Student: A tyrosine sits between an aspartate and a phenylalanine on a helical stretch of our target, a bacterial recombinase. An antibody Fv is modelled against that patch.

The target sequence: MCSNRYKVKGEKGFQNKHIDDRVLYQTFINTFNVIIENKDYFMEKWKDGLKNEDVLVRYKSNQFIKIIEKAEAIKKFDVNLFLKLIEKLTVFEGEKIIVSLLDGTEIEVVIE

The starting design: VH: QVQLQQSDAELVKPGASVKISCKASGYTFTNYIIHWVKQKPEQGLEWIGYIFIPEGYTKYNEKFKGKATLTADKSSSTAYMQLNSLTSEDSAVYFCKMGRFAYWGQGTTLTVSS VL: DIVMTQSQKFMSTSLGNRVSVTCKASQNVNNYLAWFQQKPGQSPKTLIYSASNRQSGVPDRFTGSGSGTDFTLTINNVQSEDLAEYFCQQQKYMPKTFGGGTKLEIK

Modelled complex:
């Protein structure tokens, strides 16, 4: 069972809230599939990251390339992929979520 | 469903510029790559380049650098391709295409006549 | 630039038959290959991505196979609506390049 507590950013700042597991899982699935649907851009970004002077950036870029290079769209939540890619989810009022990847990339997802 | 609606056919003179639009309807326009493709009769398809909408990042086929400029307007969910210094070789049907999705725009016919 | 060769420019077949459209890359492109269908007067439609994965909504009689430099689109049980031109595109190297196309006619 994955943790269902995440920091939520509202008009009054961050709060700890219980997020429905189904929303968490679908948000990750959507995020991963955005990456796959836009693979050309993300692969170029991470290939450039292999030249970064910061060793941590080079390491994360290499890891992301390995994960995404042969990946396909997913239909089910995969906790291992989540842990390898995702730093945090920031939930805004108005059903917007910003998904932050471990390399600092941010992807906007709208909850419907 | 995602739909890509392109601007109407254009008839222009040599040396002019044209800006072809590609309006997306549906989800999350800002999360996608839009590719542009040129098709001339009997000469097949050529990839022009793409724009990654969230960052405005562009990548071009070297053949089209200086010829094509790709931009986007997030507020109107519209991608644009400007073609400069038009010649008869630029007469073609131009398509926009969203990422890996099955959705291609309907095409915009450009005719450059002397 | 990677040259994509579709050696058969025209193919003719009968309803219900099986046909194979081939595509050869000048260099190894792994599985980064897509197949597109373009019916007369229409825009292209994605059939296959990553060499063998069908796009959503594409009938299972279309199958893609191959890797590296040699790729095949197989159409089983050909239907009248399959009258089209078929293009491959390699997506590993920039610029992304298309094959010259194969026009399928139905007798």
């Amino acid at each position: 069972m994955c943790s269902n507590r995440y920091k939520v950013k509202g008009e009054k700042g961050f709060q700890n809230k219980h997020i429905d597991d189904r929303v968490l899982y679908q948000t990750f699935i959507n995020t991963f599939n955005v990456i796959i649907e836009n693979k050309d851009y993300f692969m170029e970004k991470w290939k450039d990251g292999l030249k970064n002077e910061d060793v941590l950036v080079r390491y994360k870029s290499n890891q992301f390339i390995k994960i995404i290079e042969k990946a396909e769209a997913i239909k089910k939540f995969d906790v291992n992929l989540f842990l390898k890619l995702i730093e945090k989810l920031t939930v805004f009022e108005g059903e917007k979520i910003i998904v932050s990847l471990l390399d600092g990339t941010e992807i906007e997802v709208v909850i419907e | 469903q995602v739909q890509l609606q392109q601007s109407d056919a254009e008839l222009v003179k040599p040396g002019a510029s044209v800006k072809i639009s590609c309006k997306a309807s549906g989800y999350t326009f800002t999360n996608y790559i839009i590719h542009w493709v040129k098709q001339k009769p009997e000469q097949g398809l050529e990839w022009i380049g793409y724009i990654f909408i969230p960052e405005g990042y562009t990548k071009y086929n070297e053949k089209f650098k200086g010829k094509a400029t790709l931009t986007a307007d997030k507020s109107s969910s519209t991608a644009y391709m400007q073609l400069n210094s038009l010649t008869s070789e630029d007469s073609a049907v131009y398509f926009c295409k969203m990422g890996r999705f099955a959705y291609w725009g309907q095409g915009t016919t450009l005719t450059v006549s002397s | 630039d990677i040259v994509m060769t579709q050696s058969q420019k025209f193919m003719s077949t009968s309803l219900g038959n099986r046909v194979s459209v081939t595509c050869k890359a000048s260099q190894n492109v792994n599985n980064y290959l897509a197949w597109f269908q373009q019916k007369p007067g229409q825009s292209p439609k994605t059939l296959i991505y990553s060499a063998s994965n069908r796009q959503s909504g594409v009938p299972d009689r279309f199958t893609g196979s191959g890797s590296g430099t040699d790729f095949t689109l197989t159409i089983n049980n050909v239907q009248s609506e399959d009258l089209a031109e078929y293009f491959c595109q390699q997506q590993k190297y920039m610029p992304k390049t298309f094959g010259g196309g194969t026009k399928l006619e139905i007798k």

How are changes to it judged?

Tutor: Structures and outcomes alike are computed, so every verdict is a prediction rather than a measurement. Each design is compared with the best so far, the reference. Numbering is sequential along each chain, not by an antibody scheme. Binder residues are marked heavy-chain or light-chain; unmarked ones, like that tyrosine, Tyr41, are the target's.

Student: Heavy-chain Asn31, in CDR-H1, hydrogen-bonds to the backbone of Glu108, and through its own backbone to Asn38. What does Asn31Asp do?

Tutor: Predicted binding is essentially unchanged. The aspartate keeps the Asn38 bond and touches Val34, while the Glu108 bond and some packing elsewhere disappear. That bond seems dispensable, but the reference stays.

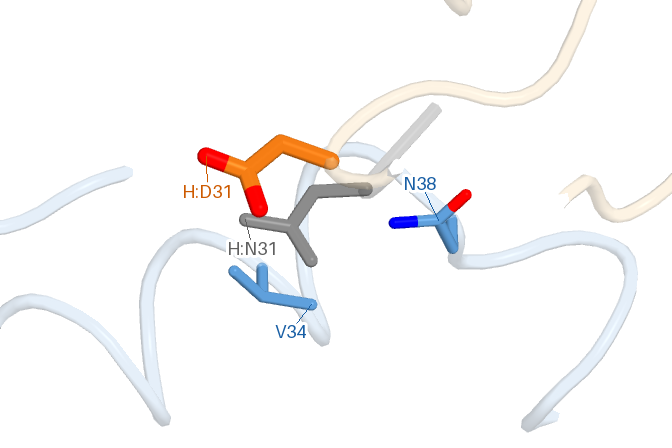
Heavy-chain Asn31Asp near Val34 and Asn38, with the old binder overlaid on the new pose; old side chains are gray, new ones orange and target residues blue. Throughout, dashed lines are the polar contacts of just the one model drawn; the text counts only contacts that most of the models share.

Student: Heavy-chain Gly99, in CDR-H3, only grazes Glu37. How about Gly99Asp?

Tutor: That design is a poorer predicted binder, with no reliable pose. It may crowd the loop, and it would put a negative charge near Glu37 and Asp40.

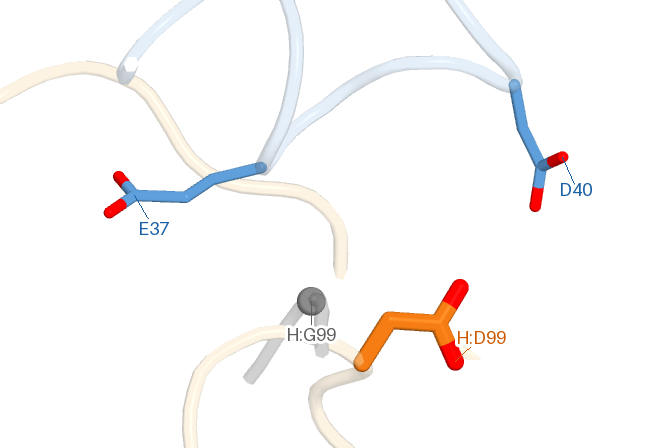
Heavy-chain Gly99Asp with the target's Glu37 and Asp40.

Student: Light-chain Ser50 hydrogen-bonds to Glu72, while light-chain Met94 rests against Asp40 and light-chain Lys96 forms a salt bridge with it. Suppose we combine Ser50Tyr, Met94Asn and Lys96Tyr?

Tutor: The Fv is predicted to bind far more weakly, and its placement becomes uncertain. Removing a positive partner of Asp40 is a plausible cause, though the three substitutions cannot be separated.

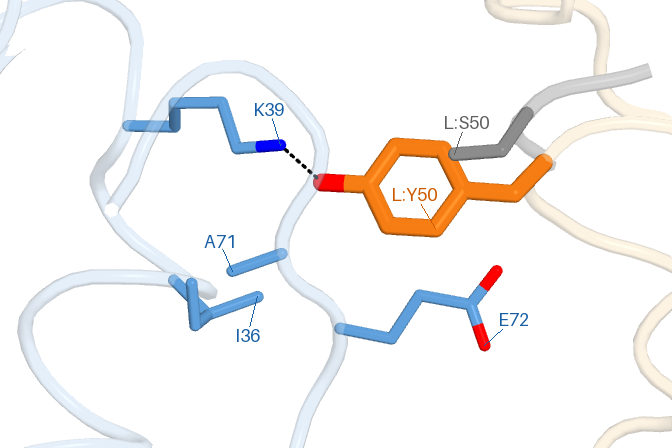
Light-chain Ser50Tyr with the target's Ile36, Lys39, Ala71 and Glu72.

Student: Take heavy-chain Tyr32Thr, Ile33Tyr and Phe101Asn together. Heavy-chain Tyr32 skims Glu37 and Asn38; heavy-chain Ile33 lies against Asn38 and Tyr41, its backbone bonded to Asn38; and heavy-chain Phe101 leans on Glu37.

Tutor: They make a much poorer predicted binder, without a dependable pose. A tyrosine at heavy-chain 33 might be too bulky so near the helix, but losing either original ring could also matter.

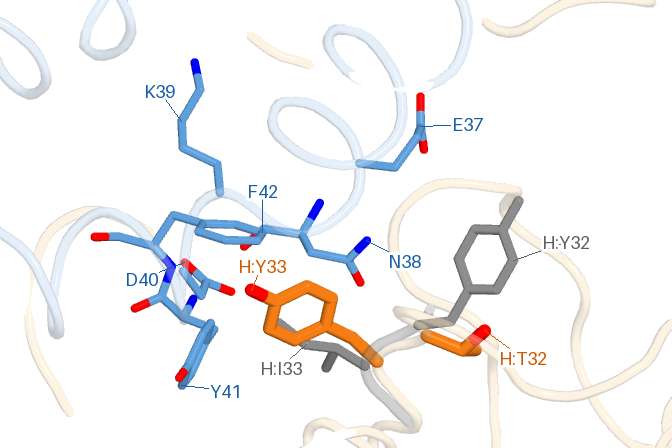
Heavy-chain Ile33Tyr and Tyr32Thr overlaid on the reference pose, beside target residues Glu37 through Phe42.

Student: What about heavy-chain Tyr50Arg with light-chain Tyr32Trp and Ser50Arg? The heavy-chain tyrosine covers Asp40 and Tyr41, the light-chain tyrosine bonds to the Glu69 backbone, and the serine to Glu72.

Tutor: This design is predicted to bind much more weakly, and no trustworthy complex emerges. Arginines might seem suited to an acidic surface, but charge may not compensate for lost aromatic packing or added bulk. No single substitution can be blamed.

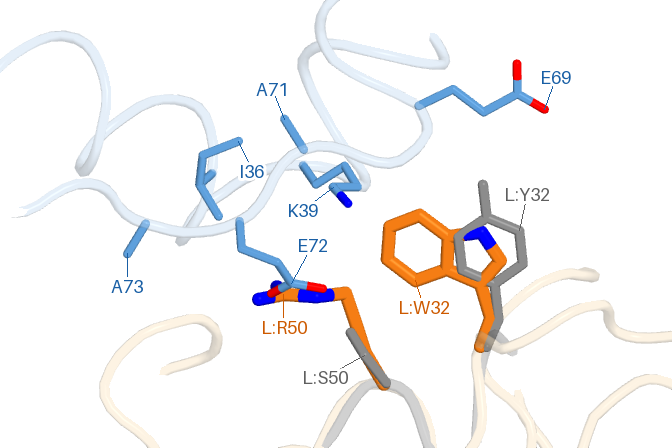
Light-chain Tyr32Trp and Ser50Arg overlaid on the reference pose, near target residues including Lys39, Glu69 and Glu72.

Student: Heavy-chain Glu55, in CDR-H2, rests against Tyr41. Does Glu55Asp matter, when it removes just one methylene?

Tutor: It gives a better predicted binder, which becomes the reference. The aspartate still touches Tyr41 and now hydrogen-bonds to it as well. The shorter chain probably holds its carboxylate at a better distance from the tyrosine hydroxyl.

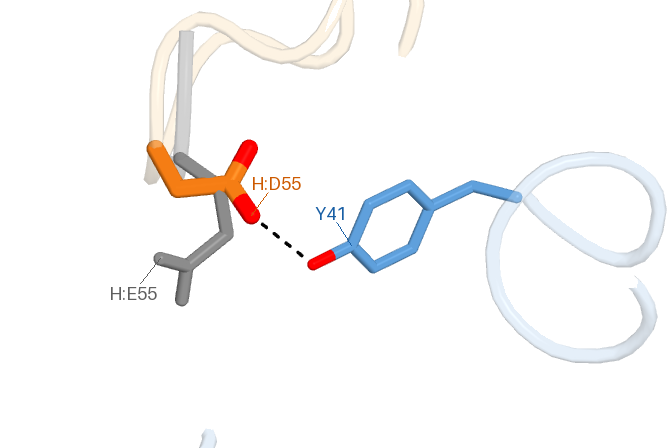
Heavy-chain Glu55Asp beside the target's Tyr41.

Student: In this reference, heavy-chain Thr28 has no lasting contact, heavy-chain Tyr57 touches Tyr41 and hydrogen-bonds to Glu44, and heavy-chain Phe101 meets Glu37 by packing and a backbone bond. What follows from Thr28Ile, Tyr57His and Phe101Tyr?

Tutor: The design is predicted to bind about as tightly, so it is not adopted. The isoleucine reaches Glu108, Val109 and Val110, the histidine keeps only Tyr41, and the new tyrosine has no persistent contact. Gains and losses may cancel, or each may be minor.

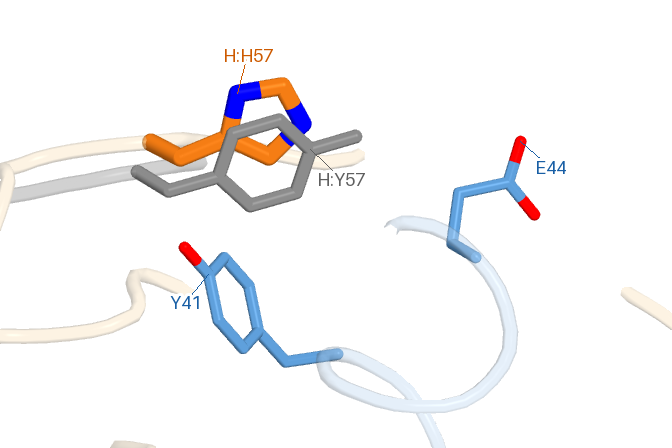
Heavy-chain Tyr57His, one of the combined substitutions, with the target's Tyr41 and Glu44.

Student: Consider heavy-chain Tyr50Gly and Arg100His with light-chain Tyr32Asn. The heavy-chain tyrosine lies on Asp40 and Tyr41, bonding to the latter's backbone. The arginine touches Ile36, bonds through its backbone to Glu37 and pairs with Glu72, though Lys39's like charge is close. The light-chain tyrosine bonds to the Glu69 backbone.

Tutor: The result is a far poorer predicted binder that cannot be placed with confidence. Two rings and a salt bridge partner go at once, which probably strips away too much of the interface.

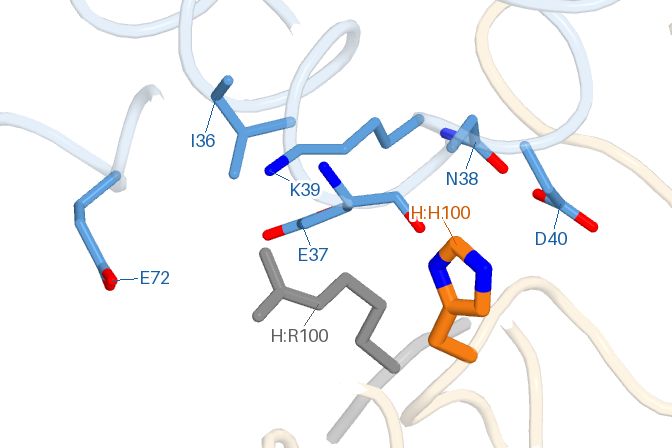
Heavy-chain Arg100His with target residues Ile36 through Asp40 and Glu72.

Student: And heavy-chain Tyr57His alone, replacing the ring that meets Tyr41 and Glu44?

Tutor: There is no appreciable change in predicted binding, and the tyrosine stays. Here histidine both touches Tyr41 and hydrogen-bonds to Glu44, so either polar ring seems able to do the job.

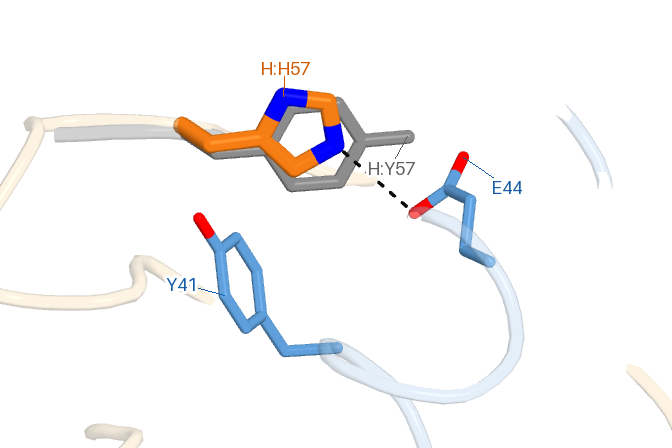
Heavy-chain Tyr57His on its own, with the target's Tyr41 and Glu44.

Student: Heavy-chain Ile33 touches Asn38 and Tyr41, heavy-chain Phe52 touches both plus Phe42, and heavy-chain Asp55 bonds to Tyr41. How do Ile33Ser, Phe52Leu and Asp55Trp fare together?

Tutor: That Fv is predicted to bind far more weakly, with its position unresolved. All three substitutions alter the surroundings of Tyr41, suggesting that the fit there matters, without showing which change does the harm.

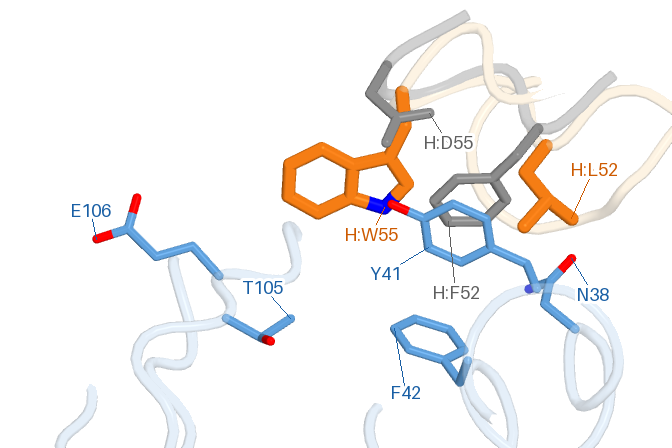
Heavy-chain Asp55Trp and Phe52Leu overlaid on the reference pose, near target residues including Asn38, Tyr41 and Phe42.

Student: Back at heavy-chain Gly99, with its faint contact to Glu37, what does Gly99His do?

Tutor: It yields a much poorer predicted binder. The histidine does touch and hydrogen-bond to Glu37, but heavy-chain Tyr50 stops packing against Tyr41, heavy-chain Lys59 loses a salt bridge with Glu44, and heavy-chain Arg100 loses its backbone bond to Glu37. Since aspartate also hurts, I infer that this spot needs glycine's small size or backbone freedom.

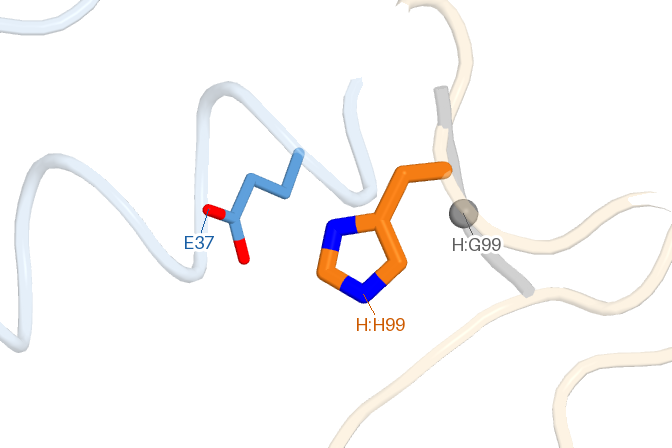
Heavy-chain Gly99His beside the target's Glu37.

Student: Now take heavy-chain Ile33Ala and Phe101Tyr with light-chain Tyr32Glu. The old residues meet Asn38 and Tyr41, Glu37, and the Glu69 backbone, respectively.

Tutor: This design is predicted to bind more tightly, and all three substitutions enter the reference. The alanine gives up side-chain packing but keeps the backbone bond to Asn38, the new tyrosine only brushes Glu37, and the glutamate forms a salt bridge with Lys39. Glu72 gains a bond from light-chain Asn31 while losing heavy-chain Arg100 and light-chain Ser50. Pairing Lys39 may help, as may extra room beside the helix, but neither is tested alone.

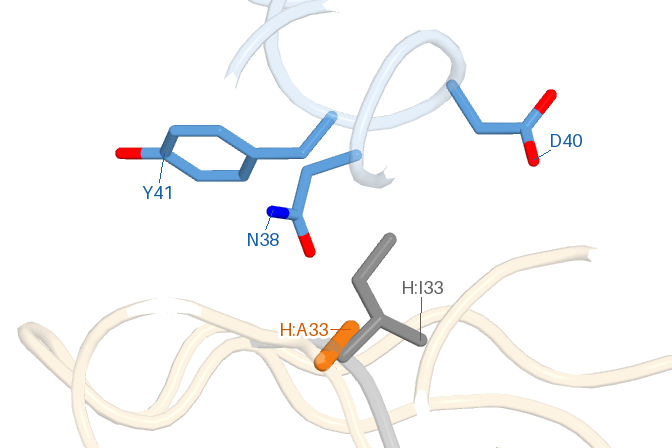
Heavy-chain Ile33Ala with the target's Asn38, Asp40 and Tyr41.

Student: What if heavy-chain Tyr101Phe reverses one of those, at the ring that brushes Glu37?

Tutor: The two are about equally good predicted binders, and the tyrosine is kept. Phenylalanine makes the same faint contact, so the hydroxyl seems unimportant. The preceding gain probably comes from heavy-chain Ala33, light-chain Glu32 or both.

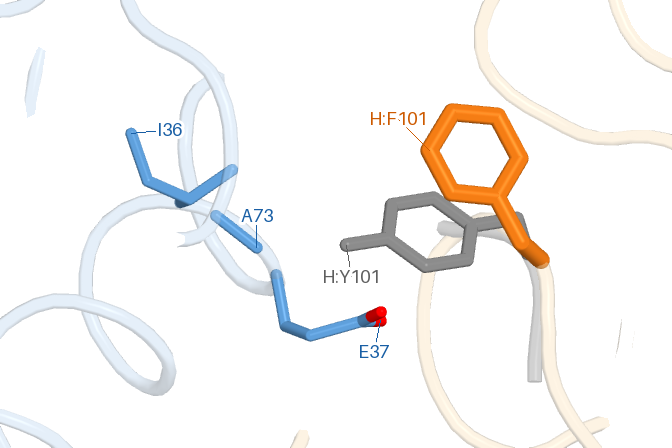
Heavy-chain Tyr101Phe with the target's Ile36, Glu37 and Ala73.

Student: Heavy-chain Phe52 lies across Asn38, Tyr41 and Phe42. What happens with Phe52Ile?

Tutor: The design is predicted to bind much more weakly. Isoleucine still touches Asn38 and Tyr41 but misses Phe42, and heavy-chain Tyr50 loses both its packing and its hydrogen bond with Tyr41. Being hydrophobic is apparently not enough; the ring's reach and flat shape seem to count.

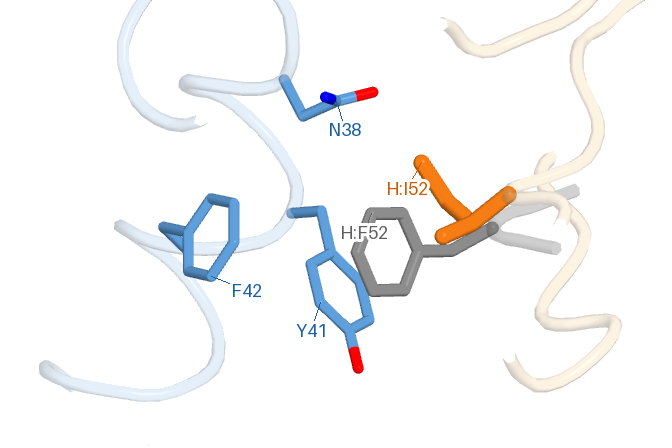
Heavy-chain Phe52Ile with the target's Asn38, Tyr41 and Phe42.

Student: And heavy-chain Phe52Arg, putting a long, charged side chain against those same residues?

Tutor: It is a far poorer predicted binder, lacking a convincing pose. Burying a charge there is probably costly, and together with isoleucine this points to a need for the aromatic ring.

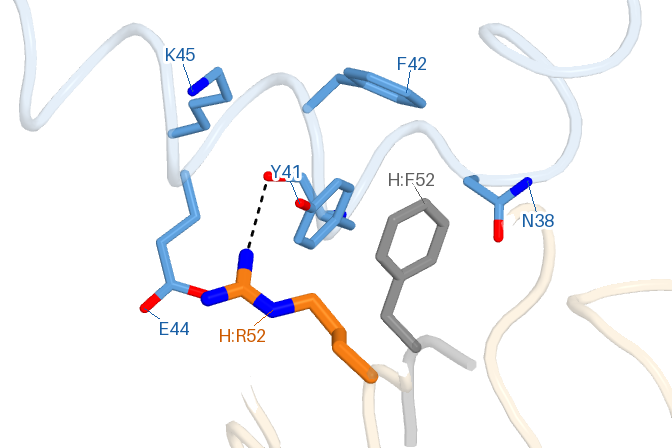
Heavy-chain Phe52Arg with the target's Asn38, Tyr41, Phe42, Glu44 and Lys45.

Student: Heavy-chain Pro54, in CDR-H2, makes no sustained contact with the target. What does Pro54Ala do?

Tutor: The Fv is predicted to bind more tightly and becomes the reference. The alanine has no sustained contact either. Elsewhere, heavy-chain Tyr32 gains packing with Val34 and heavy-chain Ala102 a backbone bond to Glu37, while heavy-chain Tyr57 loses its Glu44 bond. Local contacts do not explain the gain; perhaps removing proline lets the loop settle differently.

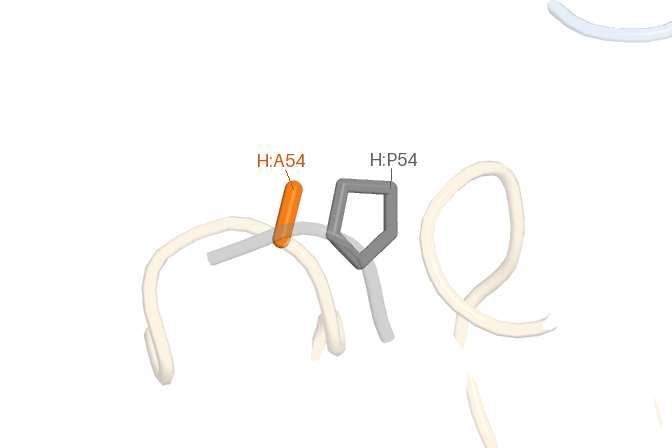
Heavy-chain Pro54Ala, with no target residue close enough to be drawn.

Student: Which design is best overall?

Tutor: That one, carrying heavy-chain Ile33Ala, Pro54Ala, Glu55Asp and Phe101Tyr, plus light-chain Tyr32Glu. It is a far better predicted binder than the start, with a confidently modelled interface.

Its sequence: VH: QVQLQQSDAELVKPGASVKISCKASGYTFTNYAIHWVKQKPEQGLEWIGYIFIADGYTKYNEKFKGKATLTADKSSSTAYMQLNSLTSEDSAVYFCKMGRYAYWGQGTTLTVSS VL: DIVMTQSQKFMSTSLGNRVSVTCKASQNVNNELAWFQQKPGQSPKTLIYSASNRQSGVPDRFTGSGSGTDFTLTINNVQSEDLAEYFCQQQKYMPKTFGGGTKLEIK

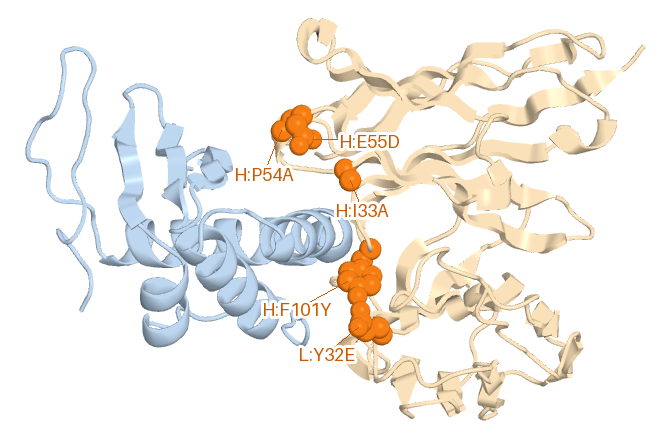
The whole final complex, with the target pale blue, the binder pale orange and side chains that differ from the start as orange spheres.

Student: So what does this target want from a binder?

Tutor: The predictions favor a close fit along the helix from Glu37 to Phe42. Around Tyr41 they favor an aromatic ring at heavy-chain 52 that also reaches Phe42, and a short hydrogen-bond acceptor, aspartate, at heavy-chain 55. Heavy-chain Tyr50 packs there too, though it is never changed alone, and heavy-chain 57 accepts tyrosine or histidine.

Asn38 and Glu37 are held by backbone bonds from CDR-H1 and CDR-H3, with alanine sufficient at heavy-chain 33, glycine preferred at 99, and either phenylalanine or tyrosine at 101. Alanine beats proline at heavy-chain 54. The best model also matches charges: light-chain Glu32 pairs with Lys39, while light-chain Lys96 and heavy-chain Arg100 pair with Asp40.

The predictions argue against adding a side chain at heavy-chain 99, putting a branched or charged one at heavy-chain 52, or stripping several rings and charge partners at once. A new contact is no gain if it dislodges those around Tyr41.